# Editing a nanobody against PilT

A tryptophan, with its broad aromatic ring, is the most distinctive residue in this largely helical site on the bacterial twitching motility protein PilT. Around it lie nonpolar side chains, acidic groups and a lysine. The binder is a nanobody, numbered sequentially along its chain rather than by an antibody scheme.

Target sequence: MTYCLDANVYIEAHRRYYAFDIAPGFWDAFSDWAAQGIILSPLPIYDEIAHTKDQLAEWAKAHKESLFVTPDESTVTAYSEIADLAVRHYEPQHVQVFLKGADPWVIAYAKAHDFVVVTMESLKAEQPSKKSSLIAGEIKIPNICQRIEVKFINTFDLLRVLRLTLR

Starting nanobody: QVQLQESGGGLVQAGGSLRLSCAASGRIDDFFLAGWFRQAPGTEREFVAAINVSGGYTYYADSVKGRFTISIDKAKNTVYLQMNSLKPEDTAVYYCAALAVDSSNTFRRYWGQGTQVTVSS

Here is the predicted structure of the unmutated complex.
Amino acid sequence: MTYCLDANVYIEAHRRYYAFDIAPGFWDAFSDWAAQGIILSPLPIYDEIAHTKDQLAEWAKAHKESLFVTPDESTVTAYSEIADLAVRHYEPQHVQVFLKGADPWVIAYAKAHDFVVVTMESLKAEQPSKKSSLIAGEIKIPNICQRIEVKFINTFDLLRVLRLTLR
Amino acid sequence: QVQLQESGGGLVQAGGSLRLSCAASGRIDDFFLAGWFRQAPGTEREFVAAINVSGGYTYYADSVKGRFTISIDKAKNTVYLQMNSLKPEDTAVYYCAALAVDSSNTFRRYWGQGTQVTVSS
């Protein structure tokens, strides 16, 4: 089973849960899993991480070839389907923000390859606006995954599935 | 409304080159994704290449990697497909496609009308 990670998996791990100086074993495990092809992220995620301009950005650069993948033709097809879905269900300002970011590429890559999305986002209750019948809220990864039957888990679920013990 | 018009198709010998152009009526900076698809008779339309306009990342079908190059000229509002080392299997109608915002601030998928590429053996 291969796991496709969004940017917040790396960013929140670095900033909140598993700082490099406190939990280097977390990052060593990610390095090993990337080398084994167990985890990956599409290249747009790399660009989001590079904006942090910190130790995480340097770590990501060192793992660019092992961890970050160029989307393939099936991923572009899935991206187009996700964009169409977003236009049908969400108000335009939220669609614009979503499609300009890396999140649709994570979902598209996972859909195209039958991989599991890893995200720290949570499923959001969505209600269409009475005026437009479109959802007037941010587009979240779990909500799109649910609509297109892509499995998703969070970072802590990933660590348990891969049986990581931090010592 | 965004309109896409392809040009540059034609007849070429195997091993030859063509450059397809896709002129857009709207600002290309407003595209999220621009790309090329192709369809041979009796087949489904298939992906050829795409470019993420904001990030500049390019994507290719395995069958064309290393031979085709997609690019954008924002000043000319044009998407290009440089096709090198053409094979008879590349014979198809080539369609430009884009995901963009229309005048109603609504995201839409747009298609061109297609341009024929024929590669003789």

All structures are modelled, and every verdict on binding is a prediction drawn from them, not a measurement. Each variant is built on and compared with the reference, the best design so far. Edits always name nanobody residues.

## Arginine in place of Leu99

Predicted affinity decreases. In CDR3, the nanobody's Leu99 rests against target Tyr79 and Ser80, whereas the arginine variant has no reliable placement. A long, charged side chain may fit this contact poorly in the starting design, which remains the reference.

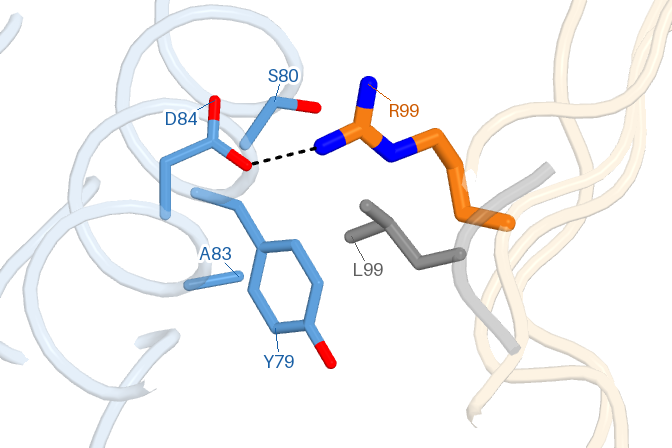
Arginine (orange) in place of nanobody Leu99 (gray), with target Tyr79, Ser80, Ala83 and Asp84 (blue). In every panel, a dashed line is a polar contact in that particular model; the text follows the consensus of the predictions, so the two can differ.

## Tyrosine in place of Phe32 and Leu33, leucine in place of Tyr57

This variant scores below the reference, and its pose is uncertain. In CDR1, Phe32 meets target Gln96, Leu99 and Lys100, and Leu33 meets target Tyr79 and Trp105. In CDR2, Tyr57 hydrogen-bonds to target Asp47, which a leucine side chain cannot do. Either that loss or the added CDR1 bulk could be responsible.

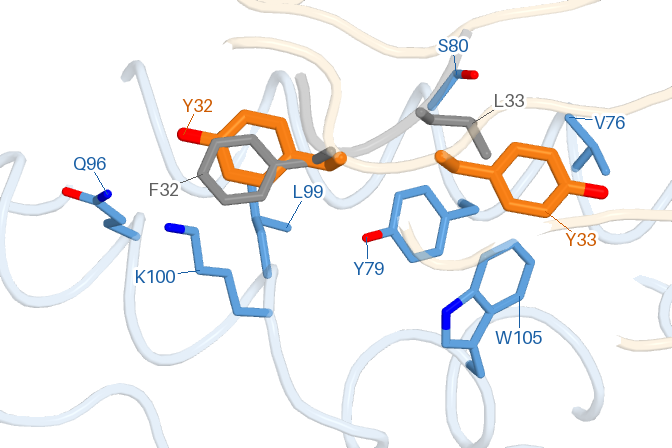
Tyrosines in place of Phe32 and Leu33, with target Tyr79, Gln96, Leu99, Lys100 and Trp105.

## Alanine in place of Thr58

The edit is predicted to be harmless, but brings no gain and is not kept. Both side chains only graze target Thr70. Elsewhere, the nanobody's Ser54 gains a hydrogen bond to the target's Lys100 backbone, while framework Phe47 loses contact with target Val76.

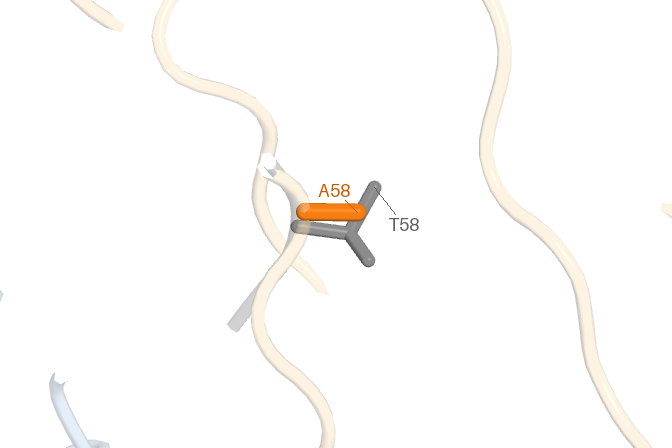
Alanine in place of Thr58, with no target residue near enough to draw.

## Arginine in place of Ser54 and Tyr57, asparagine in place of Phe107

The result is a predicted loss, with no dependable pose. Ser54 only brushes target Lys100, but Tyr57 covers target Leu43, Pro44 and Asp47, and Phe107 lies against target Val87 and Leu99. Replacing both rings with polar groups plausibly sacrifices nonpolar contact.

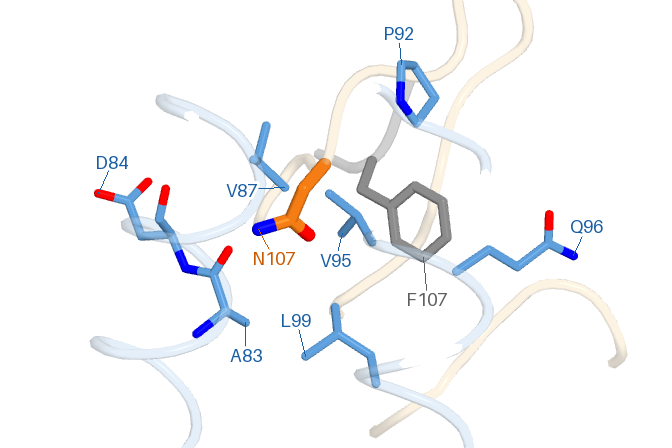
Asparagine in place of Phe107, laid onto the earlier pose near target Val87, Val95 and Leu99.

## Arginine in place of Phe32 and Tyr59, aspartate in place of Ser54

This variant is expected to be a weaker binder, and the model cannot place it with confidence. Tyr59 normally sits against target Pro71, Val76 and Trp105, a greasy patch ill suited to charge. Arginine at 32 could also repel target Lys100, so the cause remains open.

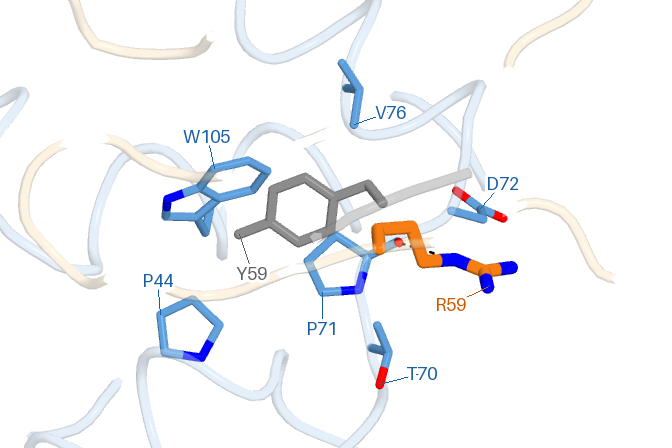
Arginine in place of Tyr59, with target Thr70, Pro71, Val76 and Trp105.

## Leucine in place of Phe32, arginine in place of Gly55, glycine in place of Thr106

Predicted affinity increases, and this variant becomes the reference. Leu32 keeps the contacts with target Leu99 and Lys100 but gives up Gln96. Where Gly55 had no steady partner, Arg55 forms a salt bridge with target Asp47. Gly106 comes just within reach of target Pro92. The new charge pair is an appealing explanation, though the three edits share the credit.

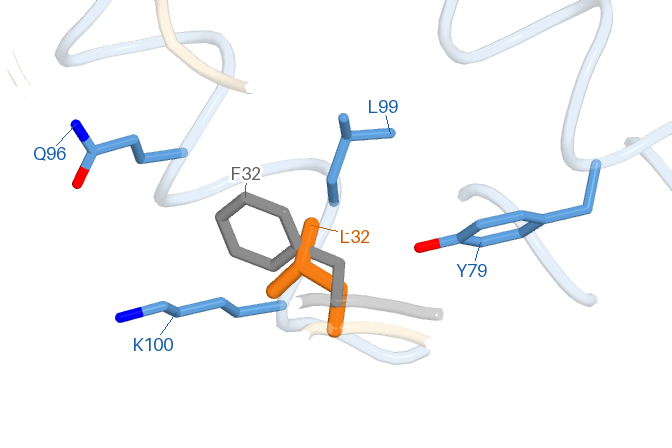
Leucine in place of Phe32, with target Tyr79, Gln96, Leu99 and Lys100.

## Phenylalanine in place of Tyr57, lysine in place of Leu99, glutamine in place of Phe107

A large predicted loss follows, and the pose becomes unreliable. Phenylalanine lacks the hydroxyl that Tyr57 can offer target Asp47. The other edits put polar groups where the nanobody's Leu99 met target Tyr79 and its Phe107 met target Leu99. Any of these could contribute.

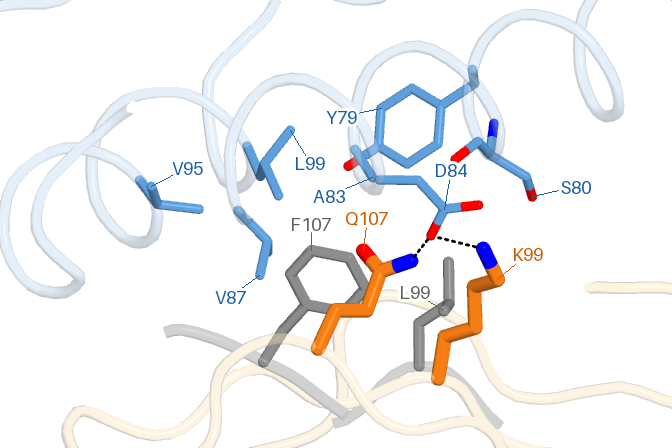
Lysine in place of nanobody Leu99 and glutamine in place of Phe107, with target Tyr79, Asp84, Val87 and Leu99.

## Proline in place of Ser103

Predicted affinity holds about steady, and the reference stays. Neither residue makes lasting contact with the target, and CDR3 apparently tolerates a stiffer backbone here.

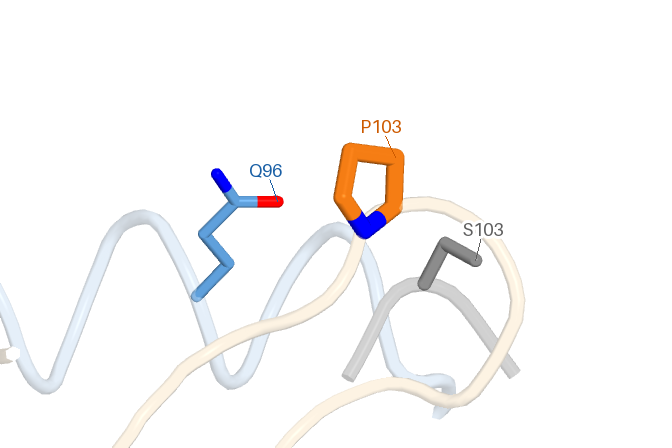
Proline in place of Ser103, with target Gln96.

## Arginine in place of Tyr57, tryptophan in place of Tyr59, isoleucine in place of Val101

This variant scores far below the reference and has no trustworthy pose. Val101 had no steady target contact, so suspicion falls on the tyrosines. Arginine removes the ring beside target Leu43 and Asp47, and tryptophan may be too large against target Pro71, Val76 and Trp105.

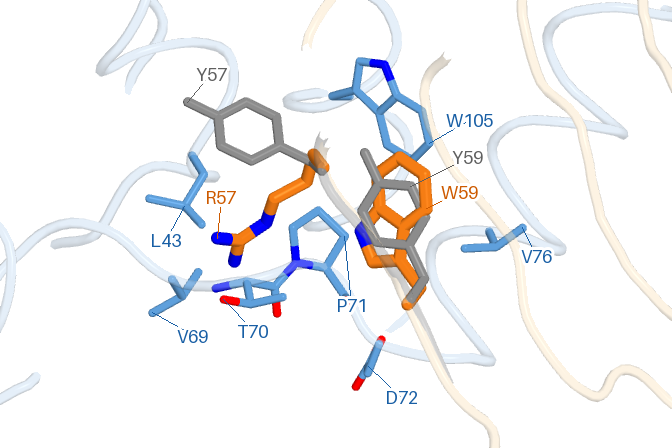
Arginine in place of Tyr57 and tryptophan in place of Tyr59, laid onto the earlier pose near target Leu43, Pro71, Val76 and Trp105.

## Arginine in place of Leu99, aspartate in place of Ser104, histidine in place of Asn105

Together these edits give a predicted gain and are carried forward. His105 settles against target Val87, where asparagine only skimmed target Pro92. Asp104, like serine, hardly reaches that proline. Arg99 trades contact with target Tyr79 for a light touch on Ser80, and the nanobody's Leu32 loses target Lys100. Arginine at 99 scored poorly alone in the starting design, so its effect may depend on its surroundings, or its companions may outweigh it.

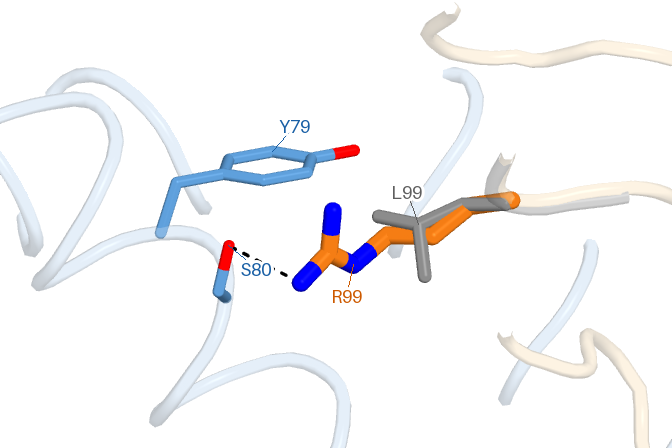
Arginine in place of nanobody Leu99, with target Tyr79 and Ser80.

## Arginine in place of Asp104

Predicted affinity decreases sharply, and no convincing pose emerges. Asp104 has only a marginal contact with target Pro92, so the contacts do not explain the cost of reversing this charge.

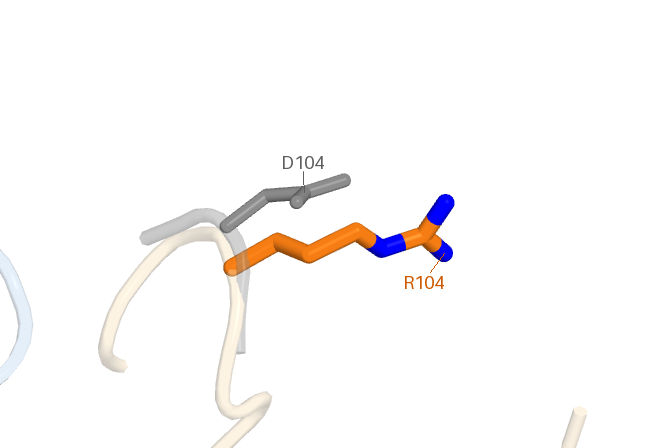
Arginine in place of Asp104, with no target residue close enough to show.

## Asparagine in place of His105

This reversion is predicted to be harmful. Histidine lies against target Val87, whereas asparagine only grazes Val87 and Pro92. The nanobody's Leu32 regains target Lys100 and its Arg109 gains a hydrogen bond to target Ser80, without making up the difference. The isolated edit supports keeping His105, probably because its ring covers the valine better.

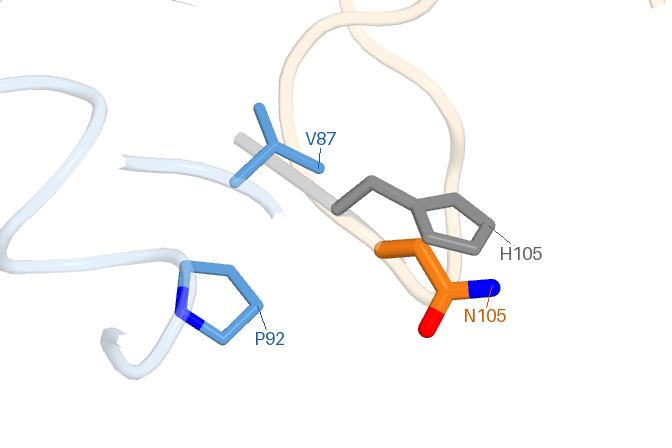
Asparagine in place of His105, with target Val87 and Pro92.

## Phenylalanine in place of Leu33, arginine in place of Gly106, tryptophan in place of Phe107

The variant is expected to be a much weaker binder, with its placement in doubt. Every edit adds bulk: Leu33 already meets target Tyr79 and Trp105, Gly106 skirts target Pro92, Val95 and Gln96, and Phe107 contacts target Gln96, Leu99 and Lys100. Crowding is a reasonable guess.

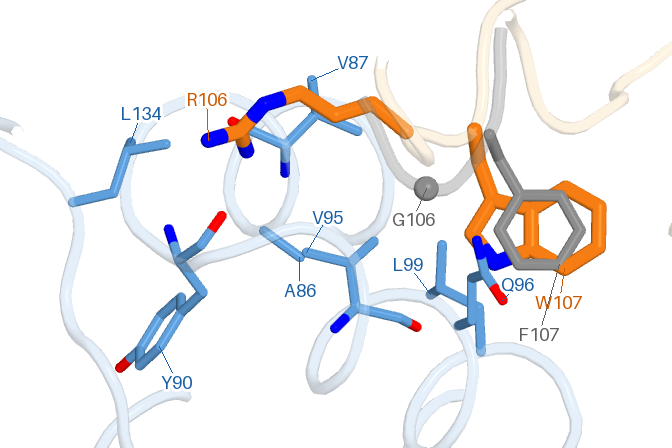
Arginine in place of Gly106 and tryptophan in place of Phe107, laid onto the earlier pose near target Val87, Val95, Gln96 and Leu99.

## Proline in place of Asp104

The predicted loss is large, and the pose is again uncertain. Aspartate's faint contact with target Pro92 does not account for it. An effect on the shape of CDR3 is possible.

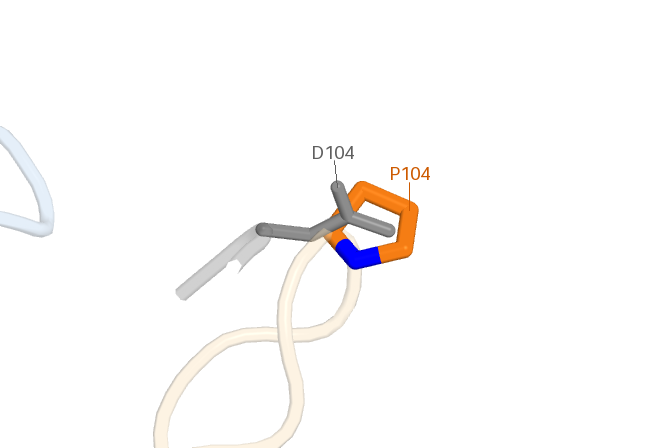
Proline in place of Asp104, with no target residue within drawing range.

## Aspartate in place of Asn52

This variant scores far above the reference and replaces it. Asparagine lightly touches target Trp105, and aspartate adds only a slight contact with target Pro44. Nearby, the nanobody's Arg55 gains contact with Pro44 but loses its salt bridge to target Asp47. The new negative charge may help position that arginine, though the contacts alone do not explain so large a gain.

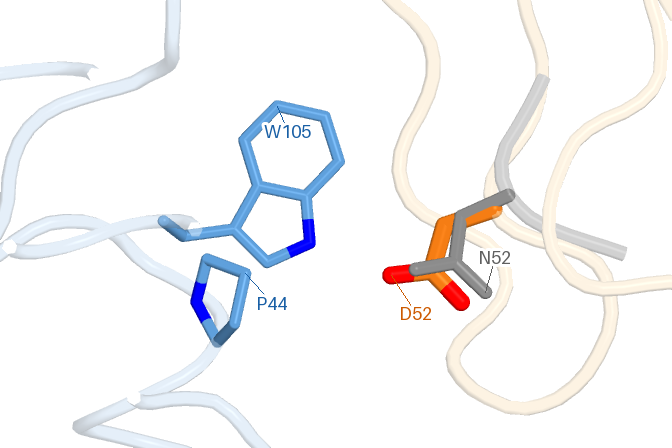
Aspartate in place of Asn52, with target Pro44 and Trp105.

## Arginine in place of Asp104, alongside Asp52

Predicted affinity is essentially unchanged, and Asp104 stays. Either residue just brushes target Pro92. The same edit was very costly before Asp52 arrived, which suggests that the interface now depends less on this position.

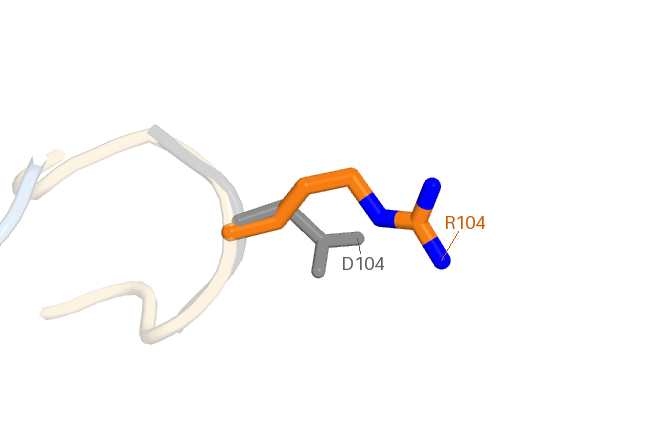
Arginine in place of Asp104, with no target residue near enough to appear.

## Asparagine in place of Arg55 and His105, leucine in place of Arg99

Predicted affinity decreases steeply. In the current reference, Arg55 lies against target Pro44 and Asp47 and hydrogen-bonds to the target backbone at Lys100 and Gly101. The shorter asparagine keeps only faint contact with Pro44 and Asp47. Arg99 now rests on target Ala83 and forms a salt bridge with Asp84, while leucine merely grazes target Tyr79 and Ala83. Asn105 has no steady contact, and Gly106 loses its backbone hydrogen bond to target Gln96. The cost cannot be divided among the edits.

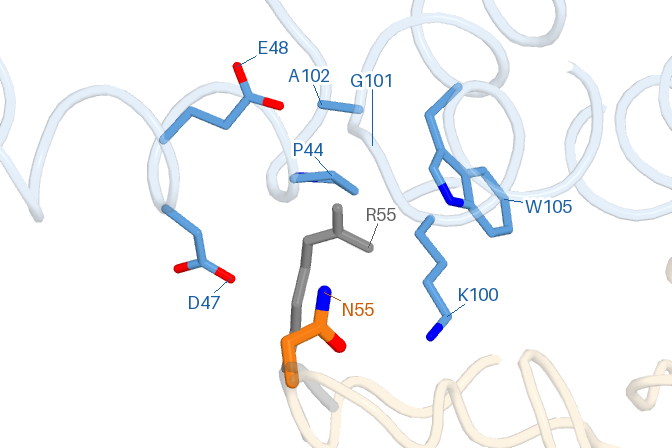
Asparagine in place of Arg55, with target Pro44, Asp47, Lys100 and Gly101.

## What this target wants from a binder

The best design is the variant that introduced Asp52, which also carries Leu32, Arg55, Arg99, Asp104, His105 and Gly106. It scores far above the starting nanobody, and its interface is modelled with confidence.

Final nanobody: QVQLQESGGGLVQAGGSLRLSCAASGRIDDFLLAGWFRQAPGTEREFVAAIDVSRGYTYYADSVKGRFTISIDKAKNTVYLQMNSLKPEDTAVYYCAARAVDSDHGFRRYWGQGTQVTVSS

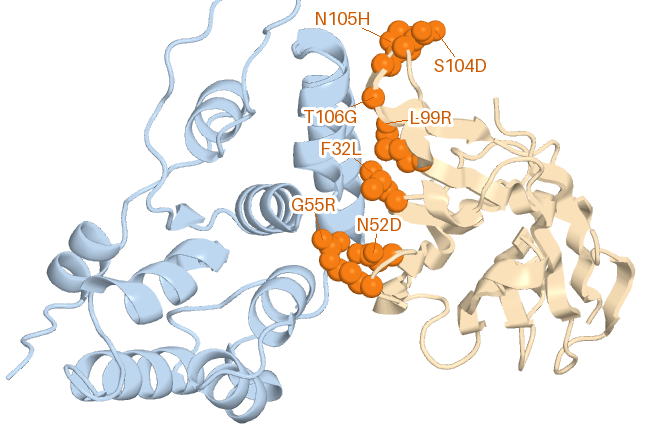
The final complex, with the target pale blue, the nanobody pale orange and side chains that differ from the start as orange spheres.

The predictions favor a core of aromatic and nonpolar side chains. Tyr57 covers target Leu43 and Pro44 while hydrogen-bonding to Asp47, and Tyr59 meets target Pro71, Val76 and Trp105. Leu33 lies against target Tyr79 and Trp105, Leu32 and Phe107 against target Leu99 and Lys100, and the untested framework Phe47 against target Glu73 and Val76.

Around that core, they favor long, positive side chains at 55, reaching the target backbone at Lys100 and Gly101, and at 99, pairing with target Asp84. Glycine at 106 bonds through its backbone to target Gln96. Single edits give the clearest support to aspartate at 52 and histidine at 105.

The predictions argue against replacing Tyr57, Tyr59 or Phe107, or enlarging Leu33, although these changes were only tried in groups. Proline at 104 also fares poorly. Arginine at 99 or 104 gives different outcomes in different designs, so such edits are best judged again whenever the rest of the binder changes.